# An antibody Fv against the lactose-specific IIa component

Our target was the lactose-specific IIa component of the PTS system from Lactobacillales.

Its sequence: MELGISRDQLTTISMNVILHAGNARDLNMSALDMLAKSDKDYDEIKRKMDSARKEINQAHKLQTDMIQLEANDKEVPFSVLFIHAQDTLMTITSEVMMTEKIVTILKNLEE

The starting antibody Fv: VH: QVQLVQSGAEVKKPGASVKVSCKAFGYTFTKDDIHWVRQAPGQGLEWVGWIDPDKIYTNYAQKFQGRVTMTRDTSISTAYMELSRLRSDDTAVYYCARLNLLLLALDIWGQGTMVTVSS VL: DIQMTQSPSSVSASVGDRVTIACRASESIRLWVNWYQQRPGKAPQLLIYAAKNLQSGVPSRFSGSGSGTDFTLTINSLQPEDFATYYCQQTKSLTSTFGGGTKLEIK

Predicted structure:
């Protein structure tokens, strides 16, 4: 199998994924803090959740690039850092999805 | 070859709008964000905003919020920046640049579009 | 927004000199700083991404370092083509920002 990416490139990608996942988590936690207040600004909450989704989308694009390398019989070296980056991304994606559902539930209860 | 080619120079009066185009060549247009950066004569670089041509997400610098709109047409691999209610201090060279997803950096820049706002 | 403060605003140096340009972020951006070179009348060009990585085709006399809030661009053995304006940029945030620039002039 031909090498599809160097270890240095994979490290840079992993750090990029962790950046986006961390930014998404920060935005998501900020939105949750706002939801916990009695005078919720749903427009600002939506803006934060949209930004969190953009961060997740950036990380998913990088993940897709790696999947395409392997699908085309290119080697992606084993990397504990990359595995950690993927785990972090998936965990935060779930947190964002749950927060979006909480927003929907709270809005429906207030109607 | 990978390049961004911008529309030509514009001269506008205060209060008008301008729409600058940025056509991408040599790469998958929807893969990477397009950033817009301006530079007033003798001044530094000022970030205006970006558009994700895949999912049509945008983010604008607060200074331009409400006056700038970024759009794209994927069928011709072209991004657009429209700035409305122009004032003389909007006179600048406007660059588009690709944010390379892997590098998280602006690795390809357009040639720039001079926009002059005068009465 | 994350402010990027660049210093000095200008520097005079001779061919062969070692020059260091500093960039400070108002909050931690970990390693997400990029450096650009802009020659007069030209678009900026990427030199360094993610604090220390040289873009393809950039001479090895350029180097970047730093993490957190304090970053530097170093040019070893300055060449005539290096007289230009240099900008740092943070891409840690979706709302990106540039430093004010450093004009490198021939002494």
């Amino acid at each position: 199998m031909e090498l599809g990416i160097s270890r240095d490139q994979l490290t840079t990608i992993s750090m990029n994924v962790i950046l986006h996942a961390g930014n998404a988590r920060d935005l998501n936690m900020s939105a949750l803090d706002m939801l916990a207040k009695s005078d919720k600004d749903y427009d600002e909450i939506k803006r934060k959740m949209d930004s969190a989704r953009k961060e997740i989308n950036q990380a998913h694009k990088l993940q897709t690039d790696m999947i395409q390398l392997e699908a085309n019989d290119k080697e992606v070296p084993f990397s504990v850092l990359f595995i950690h980056a993927q785990d972090t991304l998936m965990t935060i994606t779930s947190e964002v999805m749950m927060t979006e559902k909480i927003v929907t539930i709270l809005k429906n209860l207030e109607e | 070859q990978v390049q961004l080619v911008q529309s030509g120079a514009e001269v506008k009066k205060p209060g008008a709008s301008v729409k600058v185009s940025c056509k991408a060549f040599g790469y998958t247009f929807t893969k990477d964000d397009i950033h817009w950066v301006r530079q007033a004569p003798g001044q530094g670089l000022e970030w205006v905003g970006w558009i994700d041509p895949d999912k049509i997400y945008t983010n604008y610098a607060q200074k331009f919020q409400g006056r700038v709109t970024m759009t794209r047409d994927t069928s011709i691999s072209t991004a657009y920046m429209e700035l409305s209610r122009l004032r003389s201090d909007d006179t600048a060279v406007y660059y588009c640049a690709r944010l390379n997803l892997l590098l998280l950096a602006l690795d390809i820049w357009g040639q720039g579009t001079m926009v002059t706002v005068s009465s | 927004d994350i402010q990027m403060t660049q210093s000095p605003s200008s520097v005079s140096a001779s061919v062969g000199d070692r020059v260091t340009i500093a960039c400070r972020a108002s909050e931690s951006i970990r390693l997400w700083v990029n450096w650009y070179q802009q020659r007069p009348g030209k678009a900026p060009q990427l030199l360094i991404y993610a604090a220390k990585n040289l873009q393809s085709g950039v001479p090895s006399r350029f180097s970047g370092s730093g993490s957190g809030t304090d970053f530097t661009l170093t040019i070893n053995s300055l060449q005539p083509e290096d007289f230009a304006t240099y900008y740092c940029q943070q891409t840690k945030s979706l709302t990106s920002t540039f430093g004010g620039g450093t004009k490198l002039e021939i002494k």

Every structure and every effect on binding here came from computation, not from an experiment.

## The light chain's third loop

Round one was light L94H, numbering sequentially along each chain. Taken on its own, it was predicted to disfavor binding. The leucine, in CDR-L3, had rested against target K54 and E55. Histidine hydrogen-bonded to E55 but let go of K54. Remember that those charged residues have nonpolar stems, which leucine may have fitted better.

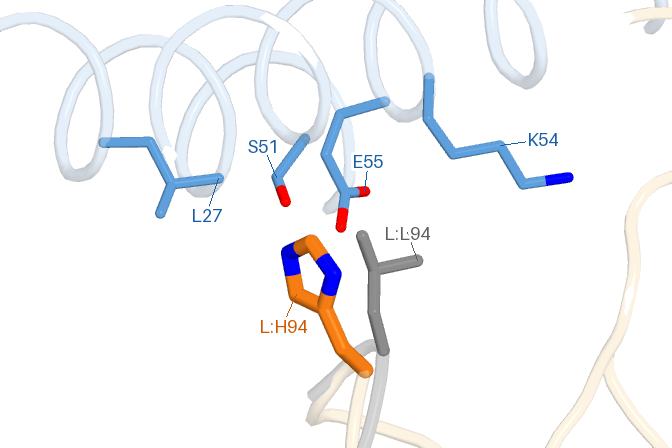
Light L94H near target L27, S51, K54 and E55, with the old side chain gray, the new one orange and target residues blue. These views use one predicted model apiece and draw its polar contacts as dashes; the text follows the consensus of the predictions, so the two can differ.

In round two, the light L94Y variant was predicted to engage the target far less strongly than the starting design. Where leucine had touched target K54 and E55, tyrosine could not be placed reliably. Its ring may have been too bulky, but we had no contacts to confirm that.

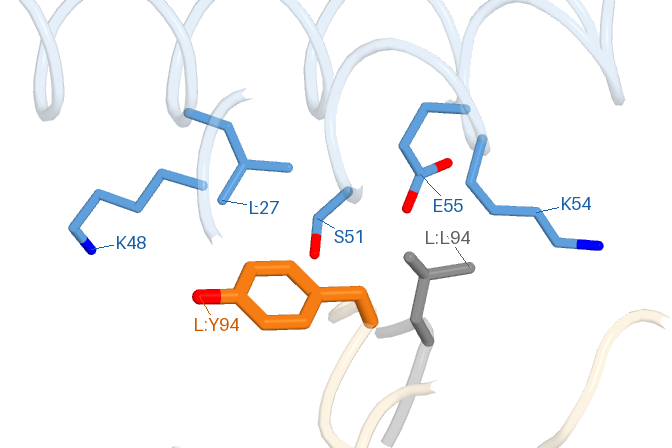
Light L94Y near target L27, K48, S51, K54 and E55.

## Around target K54 and L19

In round three we checked heavy T58D with light R30Y in silico, and the pair looked like an upgrade. Heavy T58, in CDR-H2, had made no lasting contact, whereas aspartate formed a backbone hydrogen bond with target K54. In CDR-L1, light R30 had only grazed target I18 and L19, and tyrosine settled against L19, a natural partner for a ring. Light L94 also picked up target Q58. We could not credit either mutation alone, and both were carried forward.

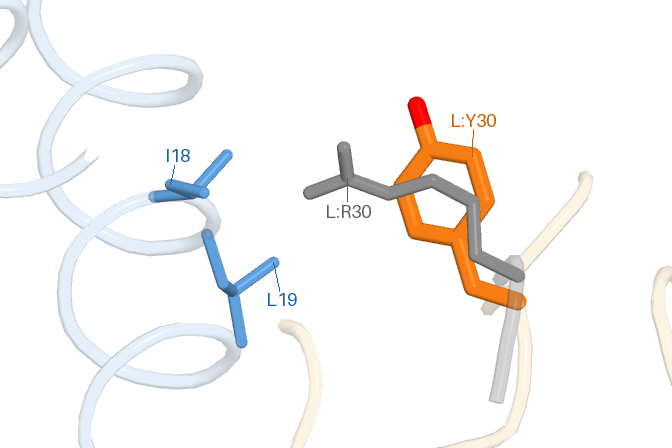
Light R30Y beside target I18 and L19.

Round four was light K92F, which by itself was predicted to disfavor binding heavily. This CDR-L3 lysine had lain against target L19 and made a backbone hydrogen bond with target N23. Phenylalanine found no dependable placement, so the cause stayed uncertain, but a nearby leucine was evidently no guarantee that a ring would fit.

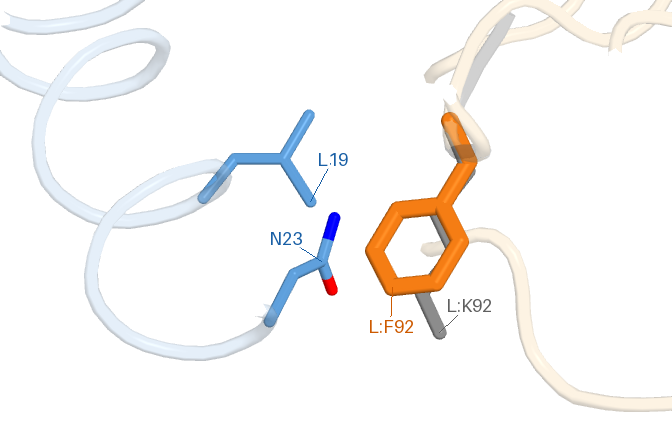
Light K92F, laid onto the earlier design's pose, with target L19 and N23.

## Along target K54 to K61

In round five, the heavy D52Q variant was modelled as engaging the target less strongly than the best design so far. The CDR-H2 aspartate had hydrogen-bonded to target N57. Glutamine kept that bond and reached target Q58, while heavy D54 gained a salt bridge to target K61. So why the decline? The contacts did not explain it, though giving up a negative charge near the target's lysines may have mattered.

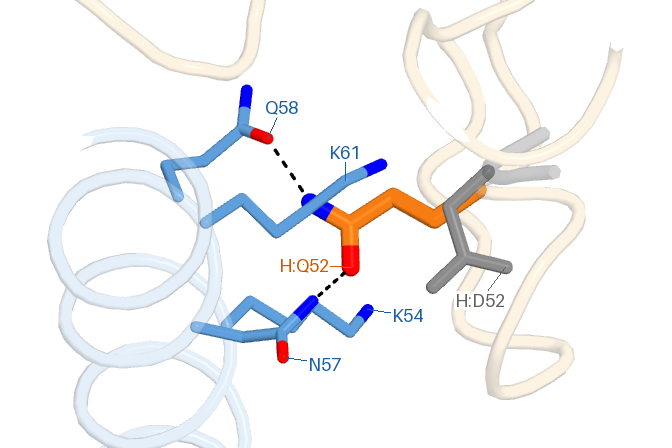
Heavy D52Q among target K54, N57, Q58 and K61.

Round six put light L94F through the computation, and it looked like a downgrade. Phenylalanine kept leucine's contacts with target K54, E55 and Q58 and added H20. But heavy D52 lost its hydrogen bond to target N57, and heavy Y57 lost contact with the same residue. The ring may have made room for itself at the heavy chain's expense.

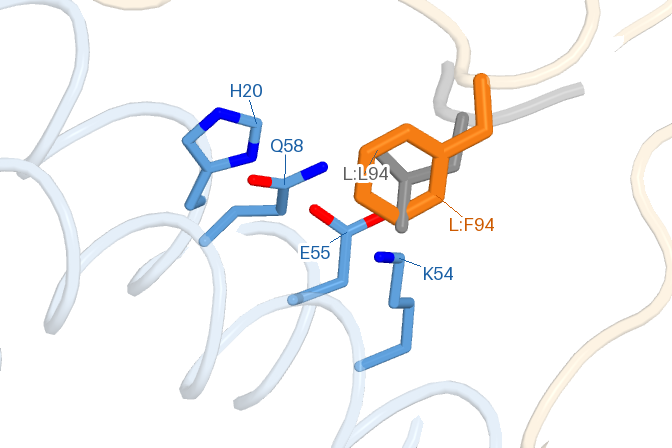
Light L94F with target H20, K54, E55 and Q58.

## The light chain's first loop

Round seven combined light Y30F and light W32F. Taken together, they were predicted to disfavor binding. At light position 30, the ring's contact moved from target L19 to M15. Light W32 had covered target M15, N16 and L19, and the smaller phenylalanine reached only N16 and L19. The patch may have been less well covered, but we could not divide the blame.

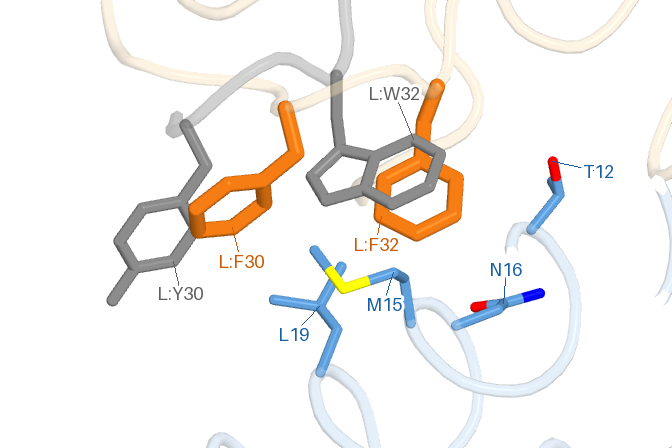
Light Y30F and W32F with target T12, M15, N16 and L19.

## The heavy chain's second and third loops

In round eight, the heavy D52S variant was predicted to engage the target far less strongly than the best design so far. Aspartate's hydrogen bond to target N57 disappeared, and serine merely brushed target K61. Glutamine had given up the charge, and serine gave up reach as well, which could explain the steeper fall.

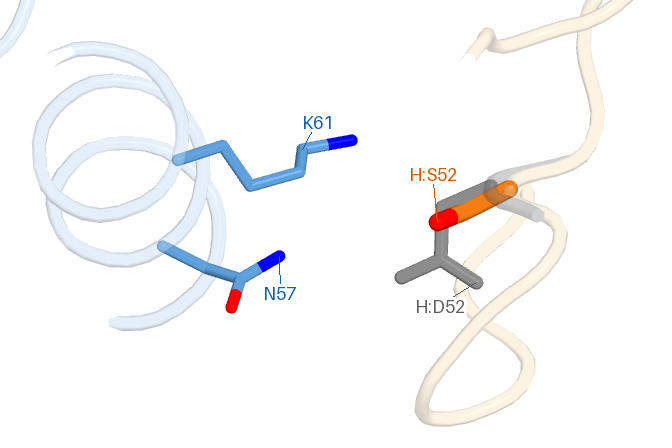
Heavy D52S beside target N57 and K61.

For round nine we checked heavy L102Y in silico, and it looked like an upgrade. This CDR-H3 leucine had touched only target I13. Tyrosine kept that contact, spread across target L62, D65 and M66, and hydrogen-bonded to D65, although light L94 lost target Q58. A broad ring with a polar tip seemed well suited to a greasy patch bordered by an acid. The mutation was carried forward.

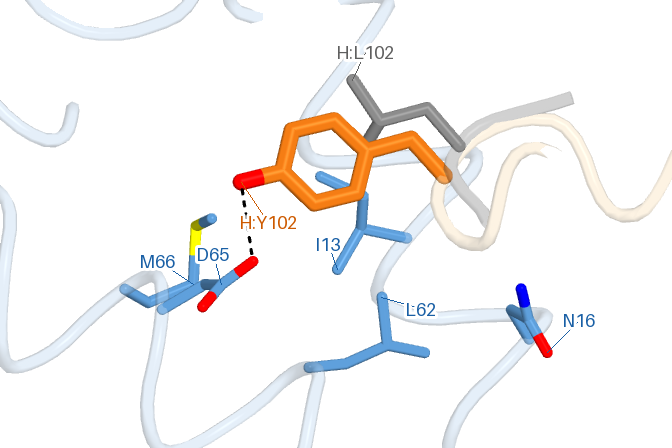
Heavy L102Y with target I13, N16, L62, D65 and M66.

## The patch at target M15 and L19

Round ten was light W32F. Taken on its own, it appeared binding-neutral in the model. Phenylalanine held target L19 but gave up tryptophan's contacts with M15 and N16. Meanwhile, heavy Y102 gained a backbone hydrogen bond with target N16, which may have compensated. Tryptophan stayed.

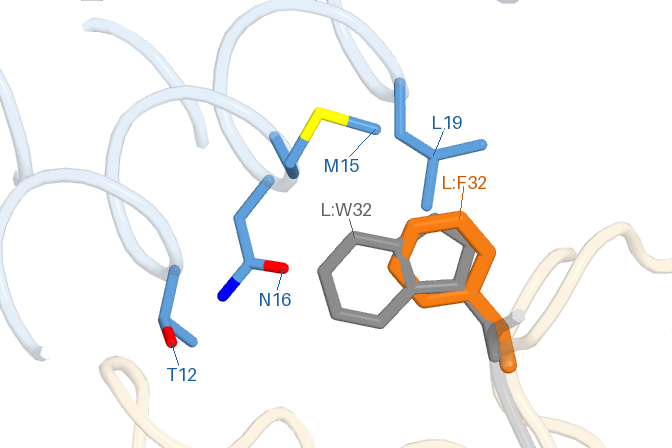
Light W32F near target T12, M15, N16 and L19.

In round eleven, the light Y30P variant was predicted to engage the target about as strongly as the best design so far. Tyrosine had leaned on target L19, and proline made no persistent contact at all. We kept tyrosine, but its contact apparently counted for little in this background.

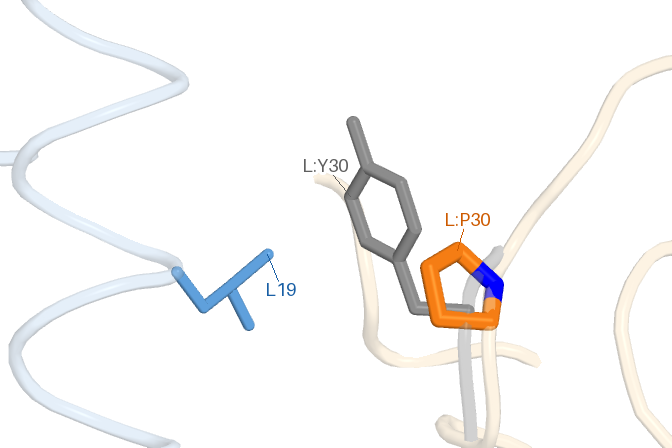
Light Y30P beside target L19.

## Across the heavy chain's loops

Round twelve paired heavy K31W with heavy Y102N, and in silico they looked like a downgrade. In CDR-H1, tryptophan traded lysine's salt bridge to target D65 for packing against target K61 and D65 and a backbone hydrogen bond with K61. Asparagine kept only target I13, losing tyrosine's hold on L62, D65 and M66. Both mutations removed a polar partner of target D65, so either could have contributed.

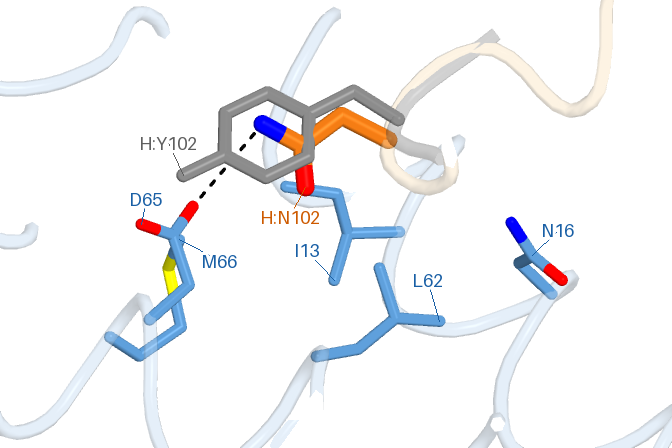
Heavy Y102N with target I13, N16, L62, D65 and M66.

Round thirteen was heavy D58T, a return to the starting residue. On its own, it was predicted to favor binding. Threonine made no stable target contact, and aspartate's backbone hydrogen bond with target K54 was gone. But K54 acquired a salt bridge from heavy D33 and packing from heavy W50, and heavy T30 made a backbone hydrogen bond with target K61. In exchange, heavy D33 released target Q58 and K61, and heavy Y57 left target R53. The benefit probably came from this rearrangement among the neighbors. Threonine was carried forward.

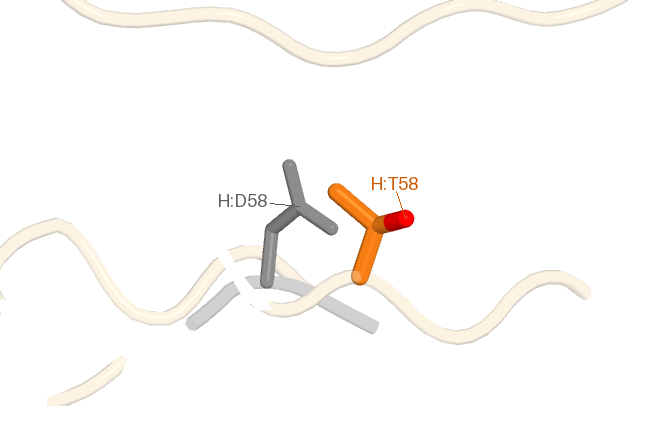
Heavy D58T, with no target residue close enough to be drawn.

## The light chain at target L19 and N23

In round fourteen, the variant with light Y30R and light K92S was computed to engage the target about as strongly as the best design so far. Both positions lost their packing against target L19, and arginine found no regular partner. Serine preserved the backbone hydrogen bond with target N23, suggesting that the backbone mattered more at light position 92 than the long side chain did. Neither mutation was kept.

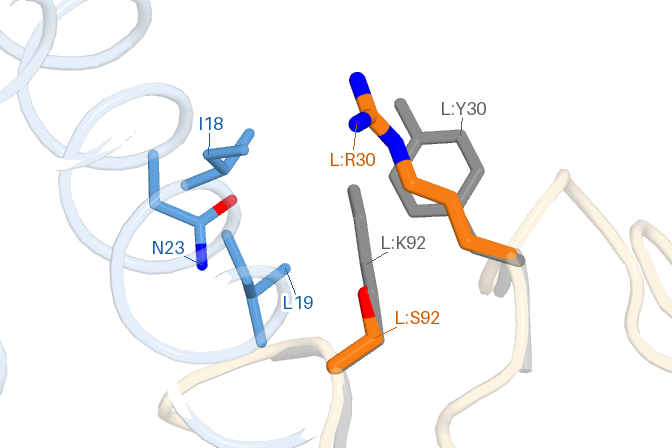
Light Y30R and K92S near target I18, L19 and N23.

## The heavy chain around target K61 and D65

In round fifteen we checked heavy D52Q with heavy Y102I in silico, and they looked like a large downgrade. By now heavy D52 had salt bridges to target K54 and K61, and glutamine replaced them with hydrogen bonds to target N57 and the backbone of K54. Isoleucine held target I13 but lost N16, L62 and D65. Nearby, heavy D33 switched from target K54 to Q58 and K61, heavy D54 bonded to target N57, and heavy T30 lost target K61. The new bonds apparently could not make up for losing both charge and ring.

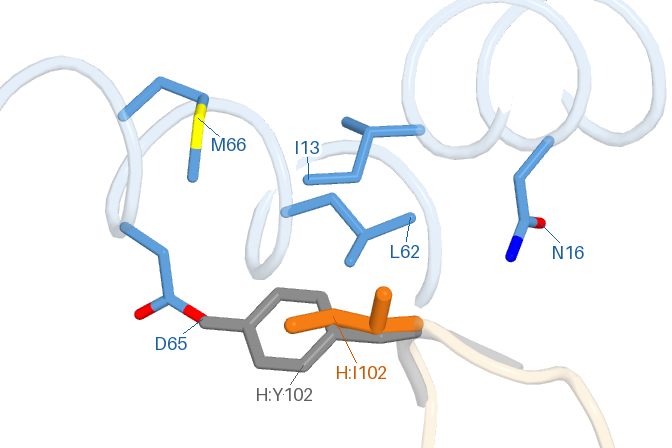
Heavy Y102I with target I13, N16, L62, D65 and M66.

Round sixteen was heavy L101K, in CDR-H3. Taken alone, it was predicted to be binding-neutral. Lysine kept the backbone hydrogen bond with target N16 and the packing against K61 and L62, dropped Q58, and added a salt bridge to D65. Elsewhere, heavy K31 bonded to target Q68 and heavy D33 to target Q58 and K61. However, heavy D33 and D52 lost their bridges to target K54, and heavy T30 lost target K61. Lysine's long stem plausibly stood in for leucine while the polar changes cancelled out. Leucine stayed.

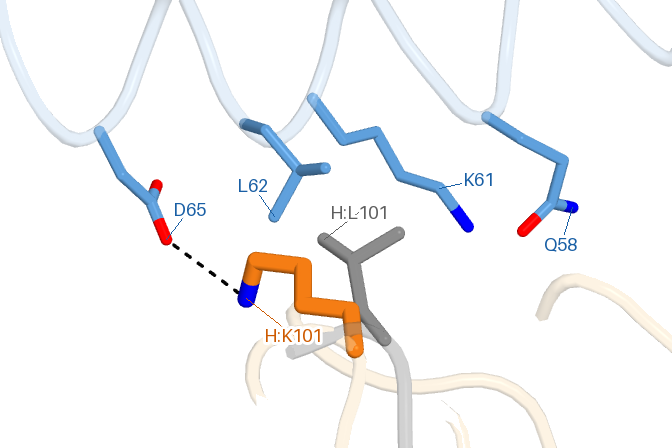
Heavy L101K among target Q58, K61, L62 and D65.

In round seventeen, the variant with heavy L101S and heavy Y102L was predicted to engage the target less strongly than the best design so far. Both positions kept their backbone hydrogen bonds with target N16. Serine, though, lost the packing against target Q58, K61 and L62, and leucine held target I13 and L62 without reaching D65. Heavy T30 again lost target K61. Backbone bonds apparently could not carry this loop with so much side-chain contact gone.

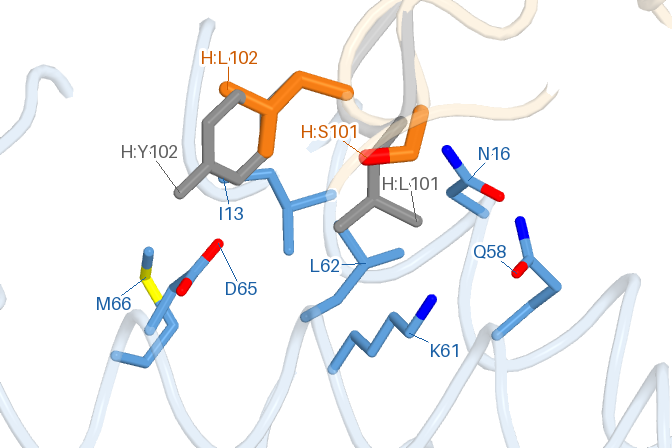
Heavy L101S and Y102L with target I13, N16, Q58, K61, L62, D65 and M66.

## The whole interface

The best design overall came from round thirteen and differed from the start by light R30Y and heavy L102Y. It was predicted to bind far better than the start, with a confidently modelled interface.

Its sequence: VH: QVQLVQSGAEVKKPGASVKVSCKAFGYTFTKDDIHWVRQAPGQGLEWVGWIDPDKIYTNYAQKFQGRVTMTRDTSISTAYMELSRLRSDDTAVYYCARLNLYLLALDIWGQGTMVTVSS VL: DIQMTQSPSSVSASVGDRVTIACRASESIYLWVNWYQQRPGKAPQLLIYAAKNLQSGVPSRFSGSGSGTDFTLTINSLQPEDFATYYCQQTKSLTSTFGGGTKLEIK

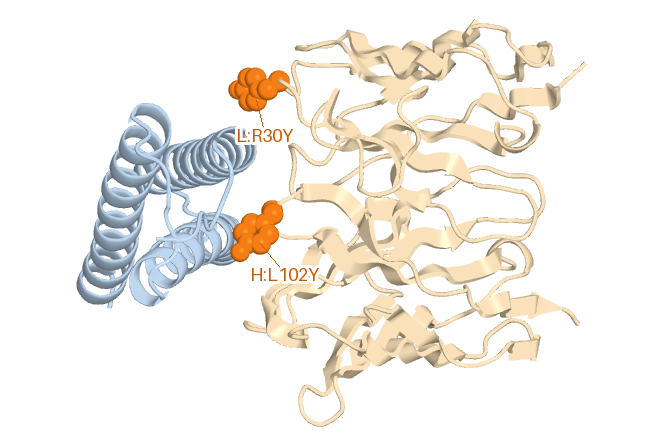
The final complex, with the target pale blue, the binder pale orange and the side chains that differ from the start as orange spheres.

So what did this target want? The predictions favored tyrosine at heavy position 102, spanning target I13 and L62 and bonding to D65. Beside it, heavy position 101 accepted leucine or lysine, both long enough to lie against target K61 and L62. The target's K54 and K61 drew an acidic cluster of heavy D33, D52 and D54, yet threonine was preferred to another acid at heavy position 58.

On the light chain, the predictions favored leucine at position 94, a ring at 32 over target L19, and a backbone hydrogen bond from 92 to target N23. Light position 30 was tolerant, and a benefit from its tyrosine was never isolated. They argued against rings at light position 94, phenylalanine at light position 92, a neutral residue in place of heavy D52, and combinations that took heavy Y102 away.